# Editing a minibinder against GrdX

The surface this binder covers on GrdX, a protein from Proteinivoraceae, consists of a largely nonpolar helix face and a neighbouring loop, with charged side chains around the edges. The binder, 69 residues long, lays its first two helices across this patch, while its third reaches the rim. All structures and outcomes here are computed, and none has been confirmed by experiment.

Target sequence: MLVITNNCMVEEHCYNRKITIIKVETLMEVLIKGRDLVHKNYNLLNHPLCTSIKPYPNLYKTILLEEGERVDFASVNLIENAIGVAKKFAEREMVALSNDVLKDYQLIDYGVFLETIK

Starting binder: SRDEFDKEFLKALKRFLEDFSGADDLELALEVLVNMYKVFSKREGSSPAEKEYKRLFLEQIKIIAKKLQ

Co-folded model of the target and the binder:
Amino acid sequence: MLVITNNCMVEEHCYNRKITIIKVETLMEVLIKGRDLVHKNYNLLNHPLCTSIKPYPNLYKTILLEEGERVDFASVNLIENAIGVAKKFAEREMVALSNDVLKDYQLIDYGVFLETIK
Amino acid sequence: SRDEFDKEFLKALKRFLEDFSGADDLELALEVLVNMYKVFSKREGSSPAEKEYKRLFLEQIKIIAKKLQ
Repeated sequence: MLVITNNCMVEEHCYNRKITIIKVETLMEVLIKGRDLVHKNYNLLNHPLCTSIKPYPNLYKTILLEEGERVDFASVNLIENAIGVAKKFAEREMVALSNDVLKDYQLIDYGVFLETIK
Repeated sequence: SRDEFDKEFLKALKRFLEDFSGADDLELALEVLVNMYKVFSKREGSSPAEKEYKRLFLEQIKIIAKKLQ
């Protein structure tokens, strides 16, 4: 299992459990790195749109992958759709998010990650 | 502790979902909620905290599905 995230709570968990991780800075970087690996025969283990539903950008994203033998077209379709959604949110007028909202997004991304890996 | 995490996650989730109905793209919101619900629904015999997470997801799914009709 390989984890790509911009969420430091997920990063800390992976470090403590010796889970292979790629830490990046932005949500878009998570998705682009994920797309690169999908084209290198990695399969998505979770839905990359999880938590991406508010009218302003969710700044946190965690995706999980496993190495496969060939390109998984289901993974390609999921990651491309997620990138398209992320681009639409990036084009919207920026709204300043409070620290409380950012912490909620971070905690929700982490909580969904924890439930996913059970 | 795990109990303290569950309390904070539940509070964050309630706030997150209360603002959820204001989503501009209701079809996307429904897709995401259904996927989150599936993550928390993989196991039988859920804890009280997990039962509450599932209830909150299902309630919002019903609200958004009704709006799409």

Every edit is made in the binder, and each trial builds on, and is compared with, the best design so far.

## Trial 1: F5L, A29T, E31V

F5, in helix 1, lies against target L107, Y110, G111 and L114. In helix 2, A29 touches target I53 and E31 hydrogen-bonds to target H47. The variant ranks worse. L5 reaches only Y110, T29 grazes I53 and V31 has no lasting partner, so any of these losses could be responsible.

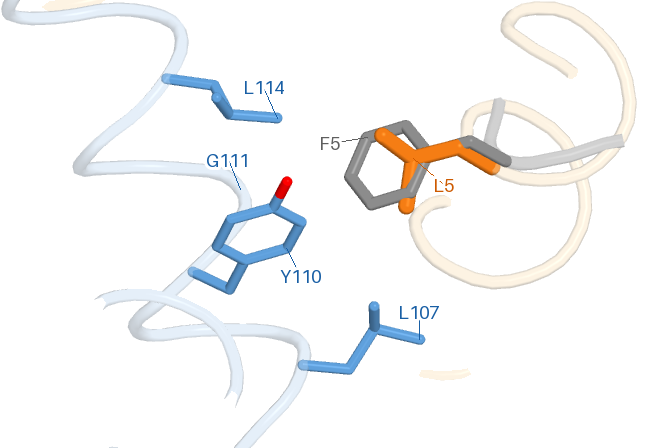
F5L beside target L107, Y110, G111 and L114, with the old side chain gray, the new one orange and target residues blue. Here and below, any dashes link polar atoms that lie close in one sampled model; a bond that most other predictions lack is treated as absent in the text.

## Trial 2: F9N, D19N, G22M

All three sit in helix 1, where F9 covers target L107, I108 and G111, while D19 and G22 skim target K54 and P55, respectively. Predicted affinity is far lower. N9 hydrogen-bonds to the L107 backbone, N19 meets target Y56 and M22 stays marginal. Trading a ring for a polar amide on a nonpolar patch is the likeliest cost.

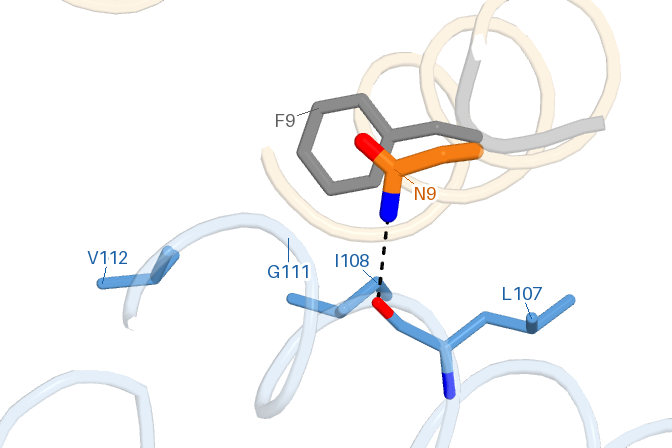
F9N with target L107, I108, G111 and V112.

## Trial 3: A12H

A12, in helix 1, nestles against target D104, L107 and I108. This edit alone is predicted to be very harmful. Histidine gains a hydrogen bond to D104 but loses I108, and some helix 2 contacts shift. The site probably has too little room for a ring.

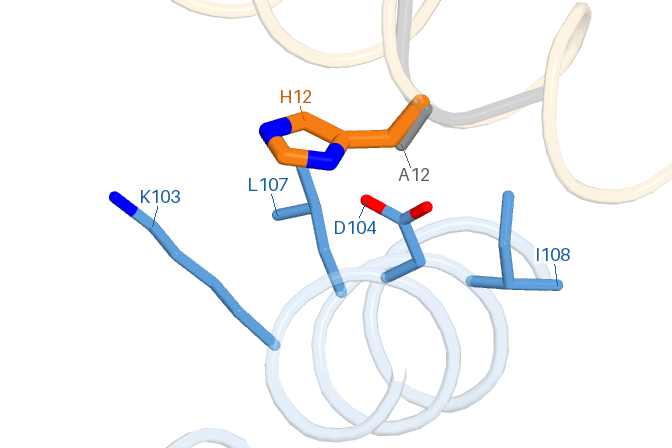
A12H with target K103, D104, L107 and I108.

## Trial 4: R15E, E50W

R15, in helix 1, forms a salt bridge with target D104. E50, in helix 3, pairs with target K118 but also lies near the like-charged target E115. The variant ranks far worse. Its placement is too uncertain to read contacts from, though a glutamate facing D104 would plausibly turn attraction into repulsion.

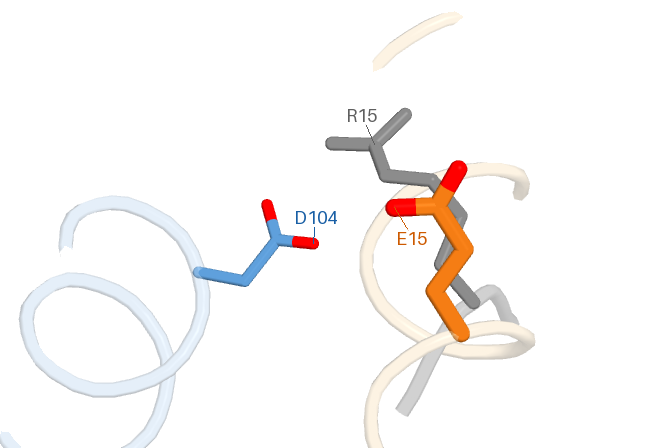
R15E near target D104, with the variant overlaid on the earlier design's pose.

## Trial 5: F20E, A29G

F20, in helix 1, and A29, in helix 2, both rest on target I53. The pair is predicted to weaken binding. E20 finds no consistent partner and G29 hardly reaches I53. Leaving that nonpolar side chain less covered may be the cost, and glycine also tends to destabilize helices.

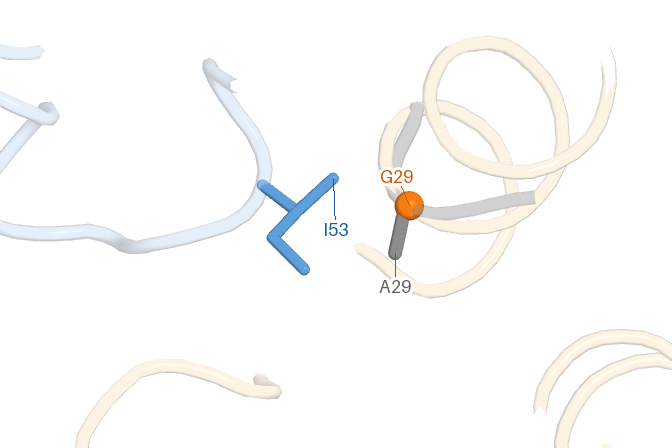
A29G beside target I53.

## Trial 6: N35E

N35, in helix 2, leans on target H47 and hydrogen-bonds to it. The edit is predicted to be harmless, though it offers no gain and is not kept. Glutamate still touches H47 without the hydrogen bond, suggesting that this bond contributes little.

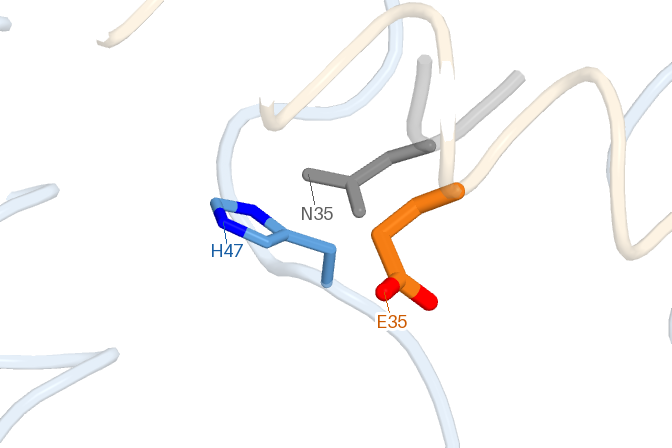
N35E beside target H47.

## Trial 7: F5G, E8Y

In helix 1, F5 spans target L107, Y110, G111 and L114, while E8 only brushes L107. These edits are predicted to be severely damaging. G5 loses all of those contacts, and Y8 remains as peripheral as the glutamate was. The new ring apparently cannot make up for the one removed.

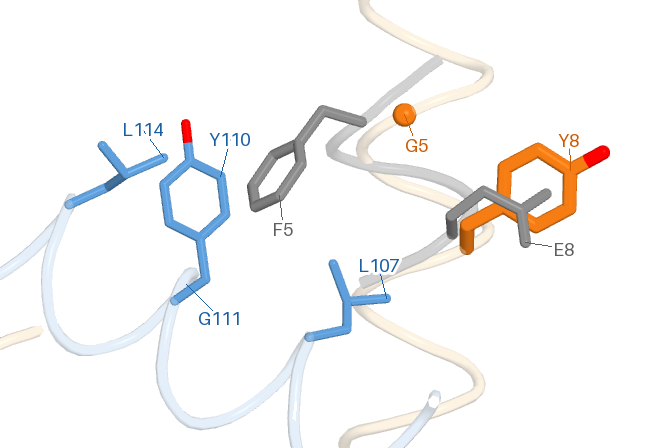
F5G and E8Y with target L107, Y110, G111 and L114.

## Trial 8: D19T, F20M, D24E

D19 grazes target K54, F20 rests on target I53, and D24, in the loop after helix 1, forms a salt bridge with target R92. The ranking is essentially unchanged, so the starting design stays. T19 hydrogen-bonds to the K54 backbone, M20 only skims K54 and E24 preserves the bridge. This end of the helix seems fairly accommodating.

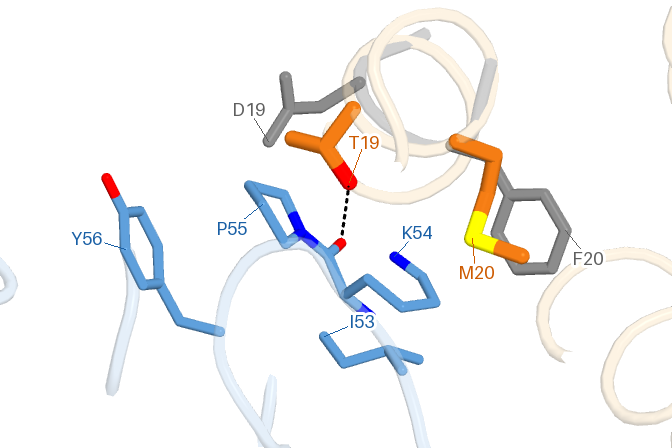
D19T and F20M with target I53, K54, P55 and Y56.

## Trial 9: F5V, F16E

F5 lies along the target helix. F16, further down helix 1, contacts target I53, K54, Y105 and I108, and makes a backbone hydrogen bond to K54. Predicted affinity is much lower. The binder shifts position, leaving V5 by target D100 and E16 by target P57. Removing both rings, and putting a charge in place of one, probably unseats helix 1.

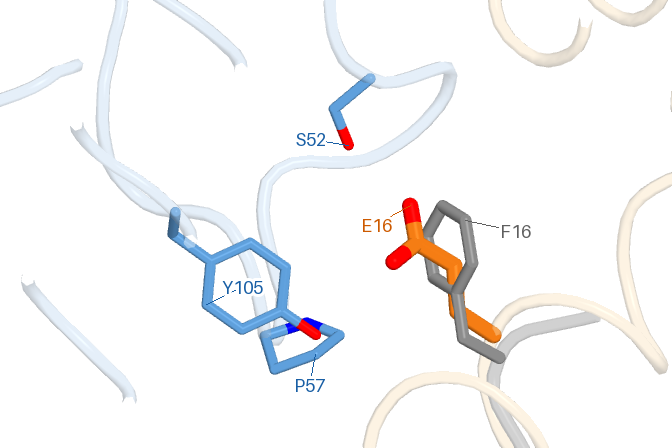
F16E with target S52, P57 and Y105, the old binder overlaid on the new pose.

## Trial 10: N35E, E50R

N35 hydrogen-bonds to target H47, and E50 sits between an attractive target K118 and a repulsive target E115. The variant ranks better, and both edits are carried forward. E35 keeps touching H47, while R50 forms a salt bridge with E115 and now has K118 as its like-charged neighbour. Since N35E alone was neutral, the charge reversal probably supplies the gain, with E115 the more useful partner.

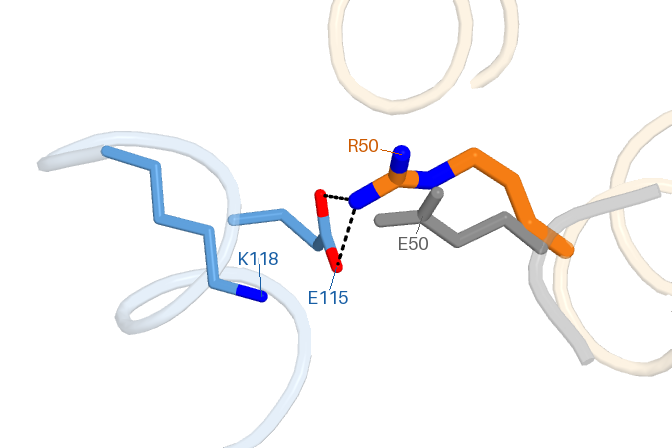
E50R with target E115 and K118.

## Trial 11: F9L

F9 sits on target L107, I108 and G111. Leucine here is predicted to be harmful. It touches the same three residues, so the contacts alone do not explain the drop. Glycine has no side chain, and a broad ring may fill the space over G111 more fully.

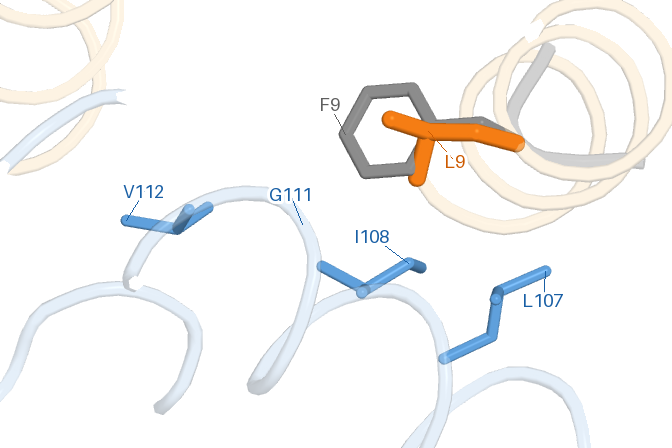
F9L with target L107, I108, G111 and V112.

## Trial 12: F5Y, F9I, E31R

In the best design so far, F5 touches target L107 and Y110, F9 covers L107, I108 and G111, and E31 hydrogen-bonds to target H47. The combination is predicted to weaken binding greatly. Y5 moves to target L114, I9 loses I108, and R31 just reaches target L49 and N81. Disturbing both phenylalanine sites is a plausible cause, though no edit is isolated.

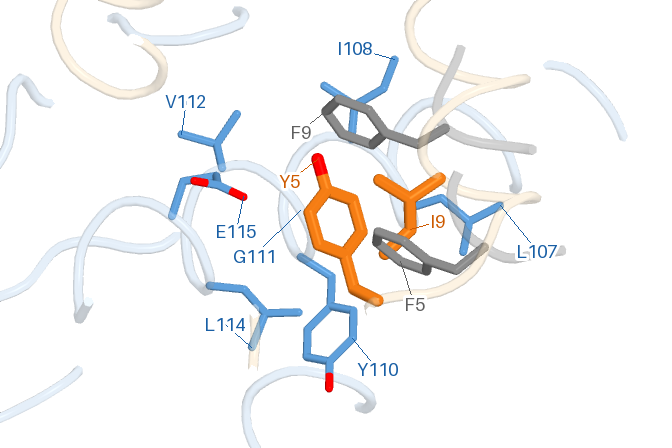
F9I and F5Y with target L107, I108, Y110, G111, V112, L114 and E115.

## Trial 13: S21I, F40Y

S21, in helix 1, has no regular partner on the target, whereas F40, in helix 2, lies against target V112 and E115. The pair is predicted to be tolerated, without benefit, and is set aside. I21 stays out of the interface, and Y40 retains E115 but not V112. The similar ring presumably does much the same job.

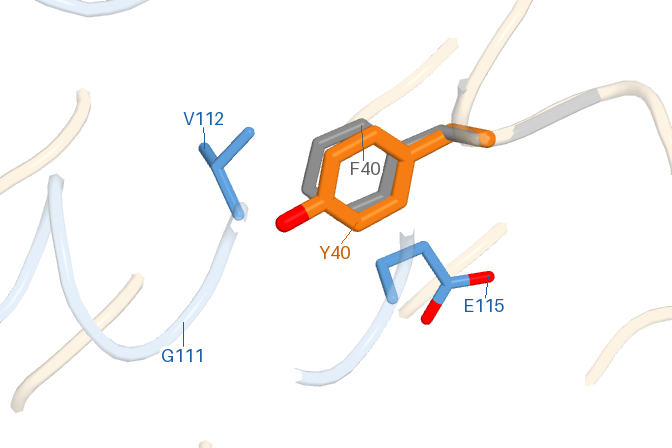
F40Y with target G111, V112 and E115.

## Trial 14: F9L, E31L, F40Y

F9 covers target L107, I108 and G111, E31 bonds to target H47, and F40 meets target V112 and E115. Predicted affinity holds about level, and nothing is adopted. L9 loses G111, but L31 settles on target L49 and Y40 hydrogen-bonds to the G111 backbone. Because F9L alone was harmful, the other two edits probably compensate.

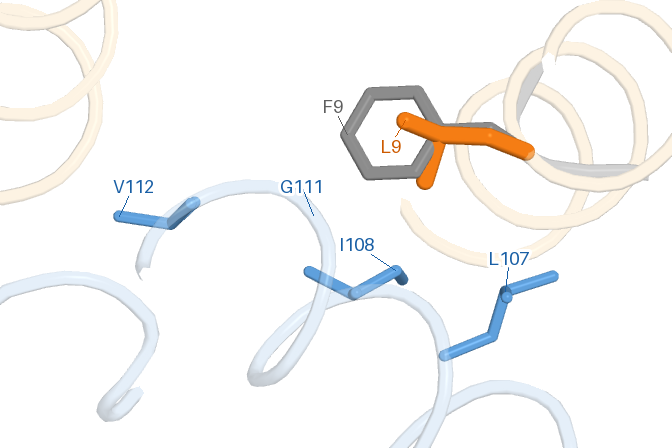
F9L among target L107, I108, G111 and V112.

## Trial 15: D19I, E31Q, V32I

D19 now hydrogen-bonds to target Y105, and E31 to target H47. V32, in helix 2, contacts L49, C50 and I53 of the target loop. The variant ranks about the same and is not kept. I19 leans on Y105, Q31 makes only glancing contacts and I32 holds just I53. Neither hydrogen bond appears essential, although new nonpolar contacts may mask their loss.

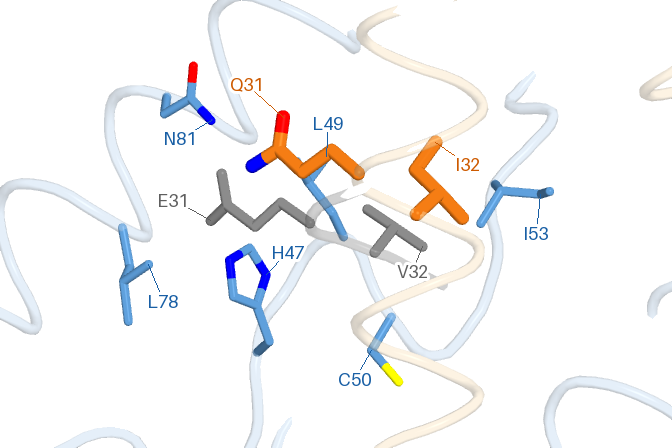
V32I and E31Q with target H47, L49, C50, I53, L78 and N81.

## Trial 16: L13F

L13, in helix 1, rests against target I108. The substitution is predicted to be highly damaging. Despite its size, phenylalanine scarcely reaches I108. The ring may fit poorly among its binder neighbours, F9 and F16, which use the same target residue.

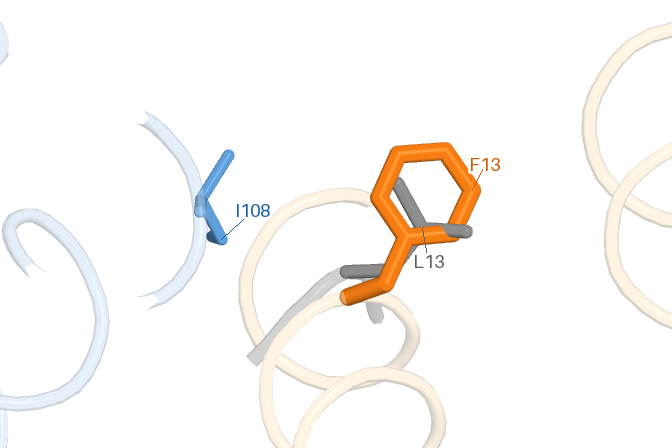
L13F beside target I108.

## Trial 17: E31M, F40Y, F57M

E31 hydrogen-bonds to target H47, F40 touches target V112 and E115, and binder F57, in helix 3, lies outside the interface. Together the edits are predicted to strengthen binding, and all three are carried forward. M31 lies on target L49, Y40 adds a hydrogen bond to the target G111 backbone while keeping both neighbours, and M57 stays clear of the target. The gains at 31 and 40 echo trial 14, this time with F9 intact, but credit cannot be divided among the three.

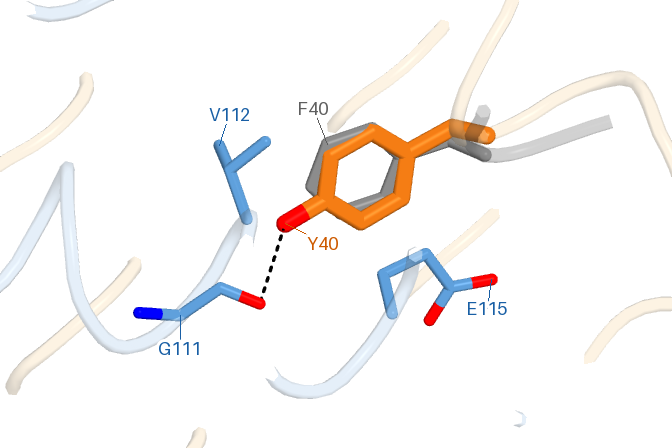
F40Y alongside target G111, V112 and E115.

## Trial 18: A12D, R43K

A12 fits against target D104, L107 and I108, and R43, in the loop after helix 2, touches target K118. The variant ranks far worse. No reliable binding arrangement emerges, so the reason is conjecture. Aspartate would crowd a tight site and bring negative charge next to D104, making it a likelier cause than the conservative R43K.

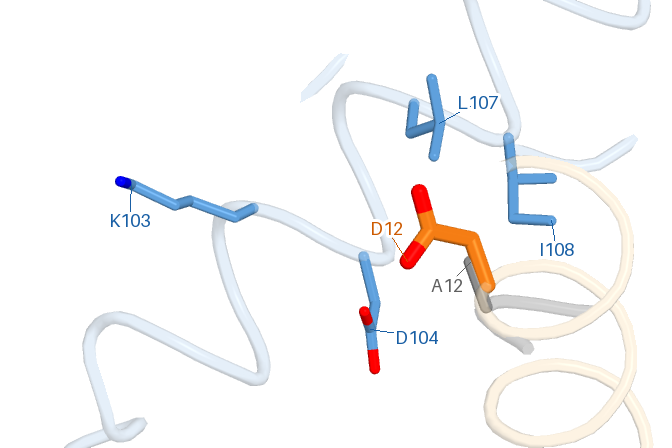
A12D with target K103, D104, L107 and I108, the variant overlaid on the earlier design's pose.

## Trial 19: F20A

In the best design so far, F20 lies against target K54. This single edit is predicted to be advantageous and is kept. A20 touches target I53, and binder F16 regains its own contact with I53. A small, helix-friendly side chain may let the target loop sit more snugly, without the charge that glutamate brought in trial 5.

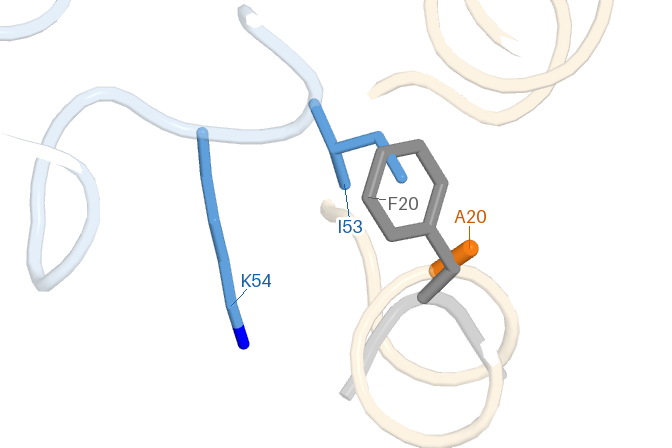
F20A with target I53 and K54.

## The resulting design

The best design overall carries F20A, E31M, N35E, F40Y, E50R and F57M. It ranks far better than the start, and its interface is predicted with confidence.

Final binder: SRDEFDKEFLKALKRFLEDASGADDLELALMVLVEMYKVYSKREGSSPARKEYKRLMLEQIKIIAKKLQ

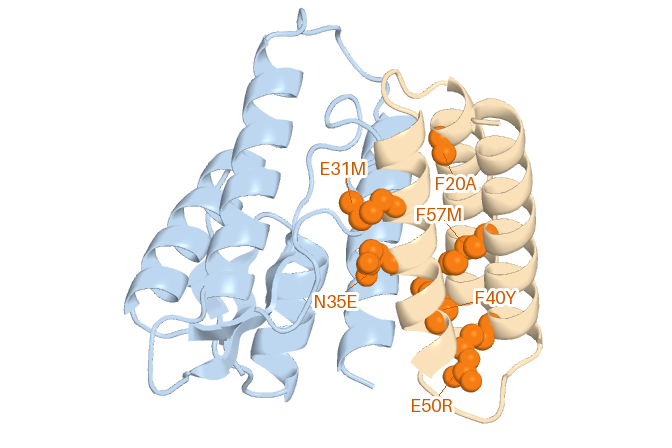
The whole final complex, with the target pale blue, the binder pale orange and side chains that differ from the start as orange spheres.

## What GrdX wants from a binder

The predictions favor a closely fitted nonpolar stripe on helix 1, centred on target L107 and I108. That means phenylalanine at binder positions 5, 9 and 16, alanine at 12 and leucine at 13. The evidence is most direct at 9, 12 and 13, where edits were tested alone.

Over the target loop, they favor small nonpolar side chains near I53, with alanine at binder positions 20 and 29. Methionine at 31, against target L49, and tyrosine at 40, bonding to the target G111 backbone, look useful in combination. At the rim, the favored design pairs binder R15 with target D104, binder D24 with target R92, and binder R50 with target E115. Binder positions 19 and 35 appear more forgiving.

The predictions argue against shrinking or polarizing the three phenylalanines, adding bulk at 12 or 13, and placing acidic side chains at 12 or 15, next to target D104. In these models, a new hydrogen bond does not make up for a poorer fit in the nonpolar centre.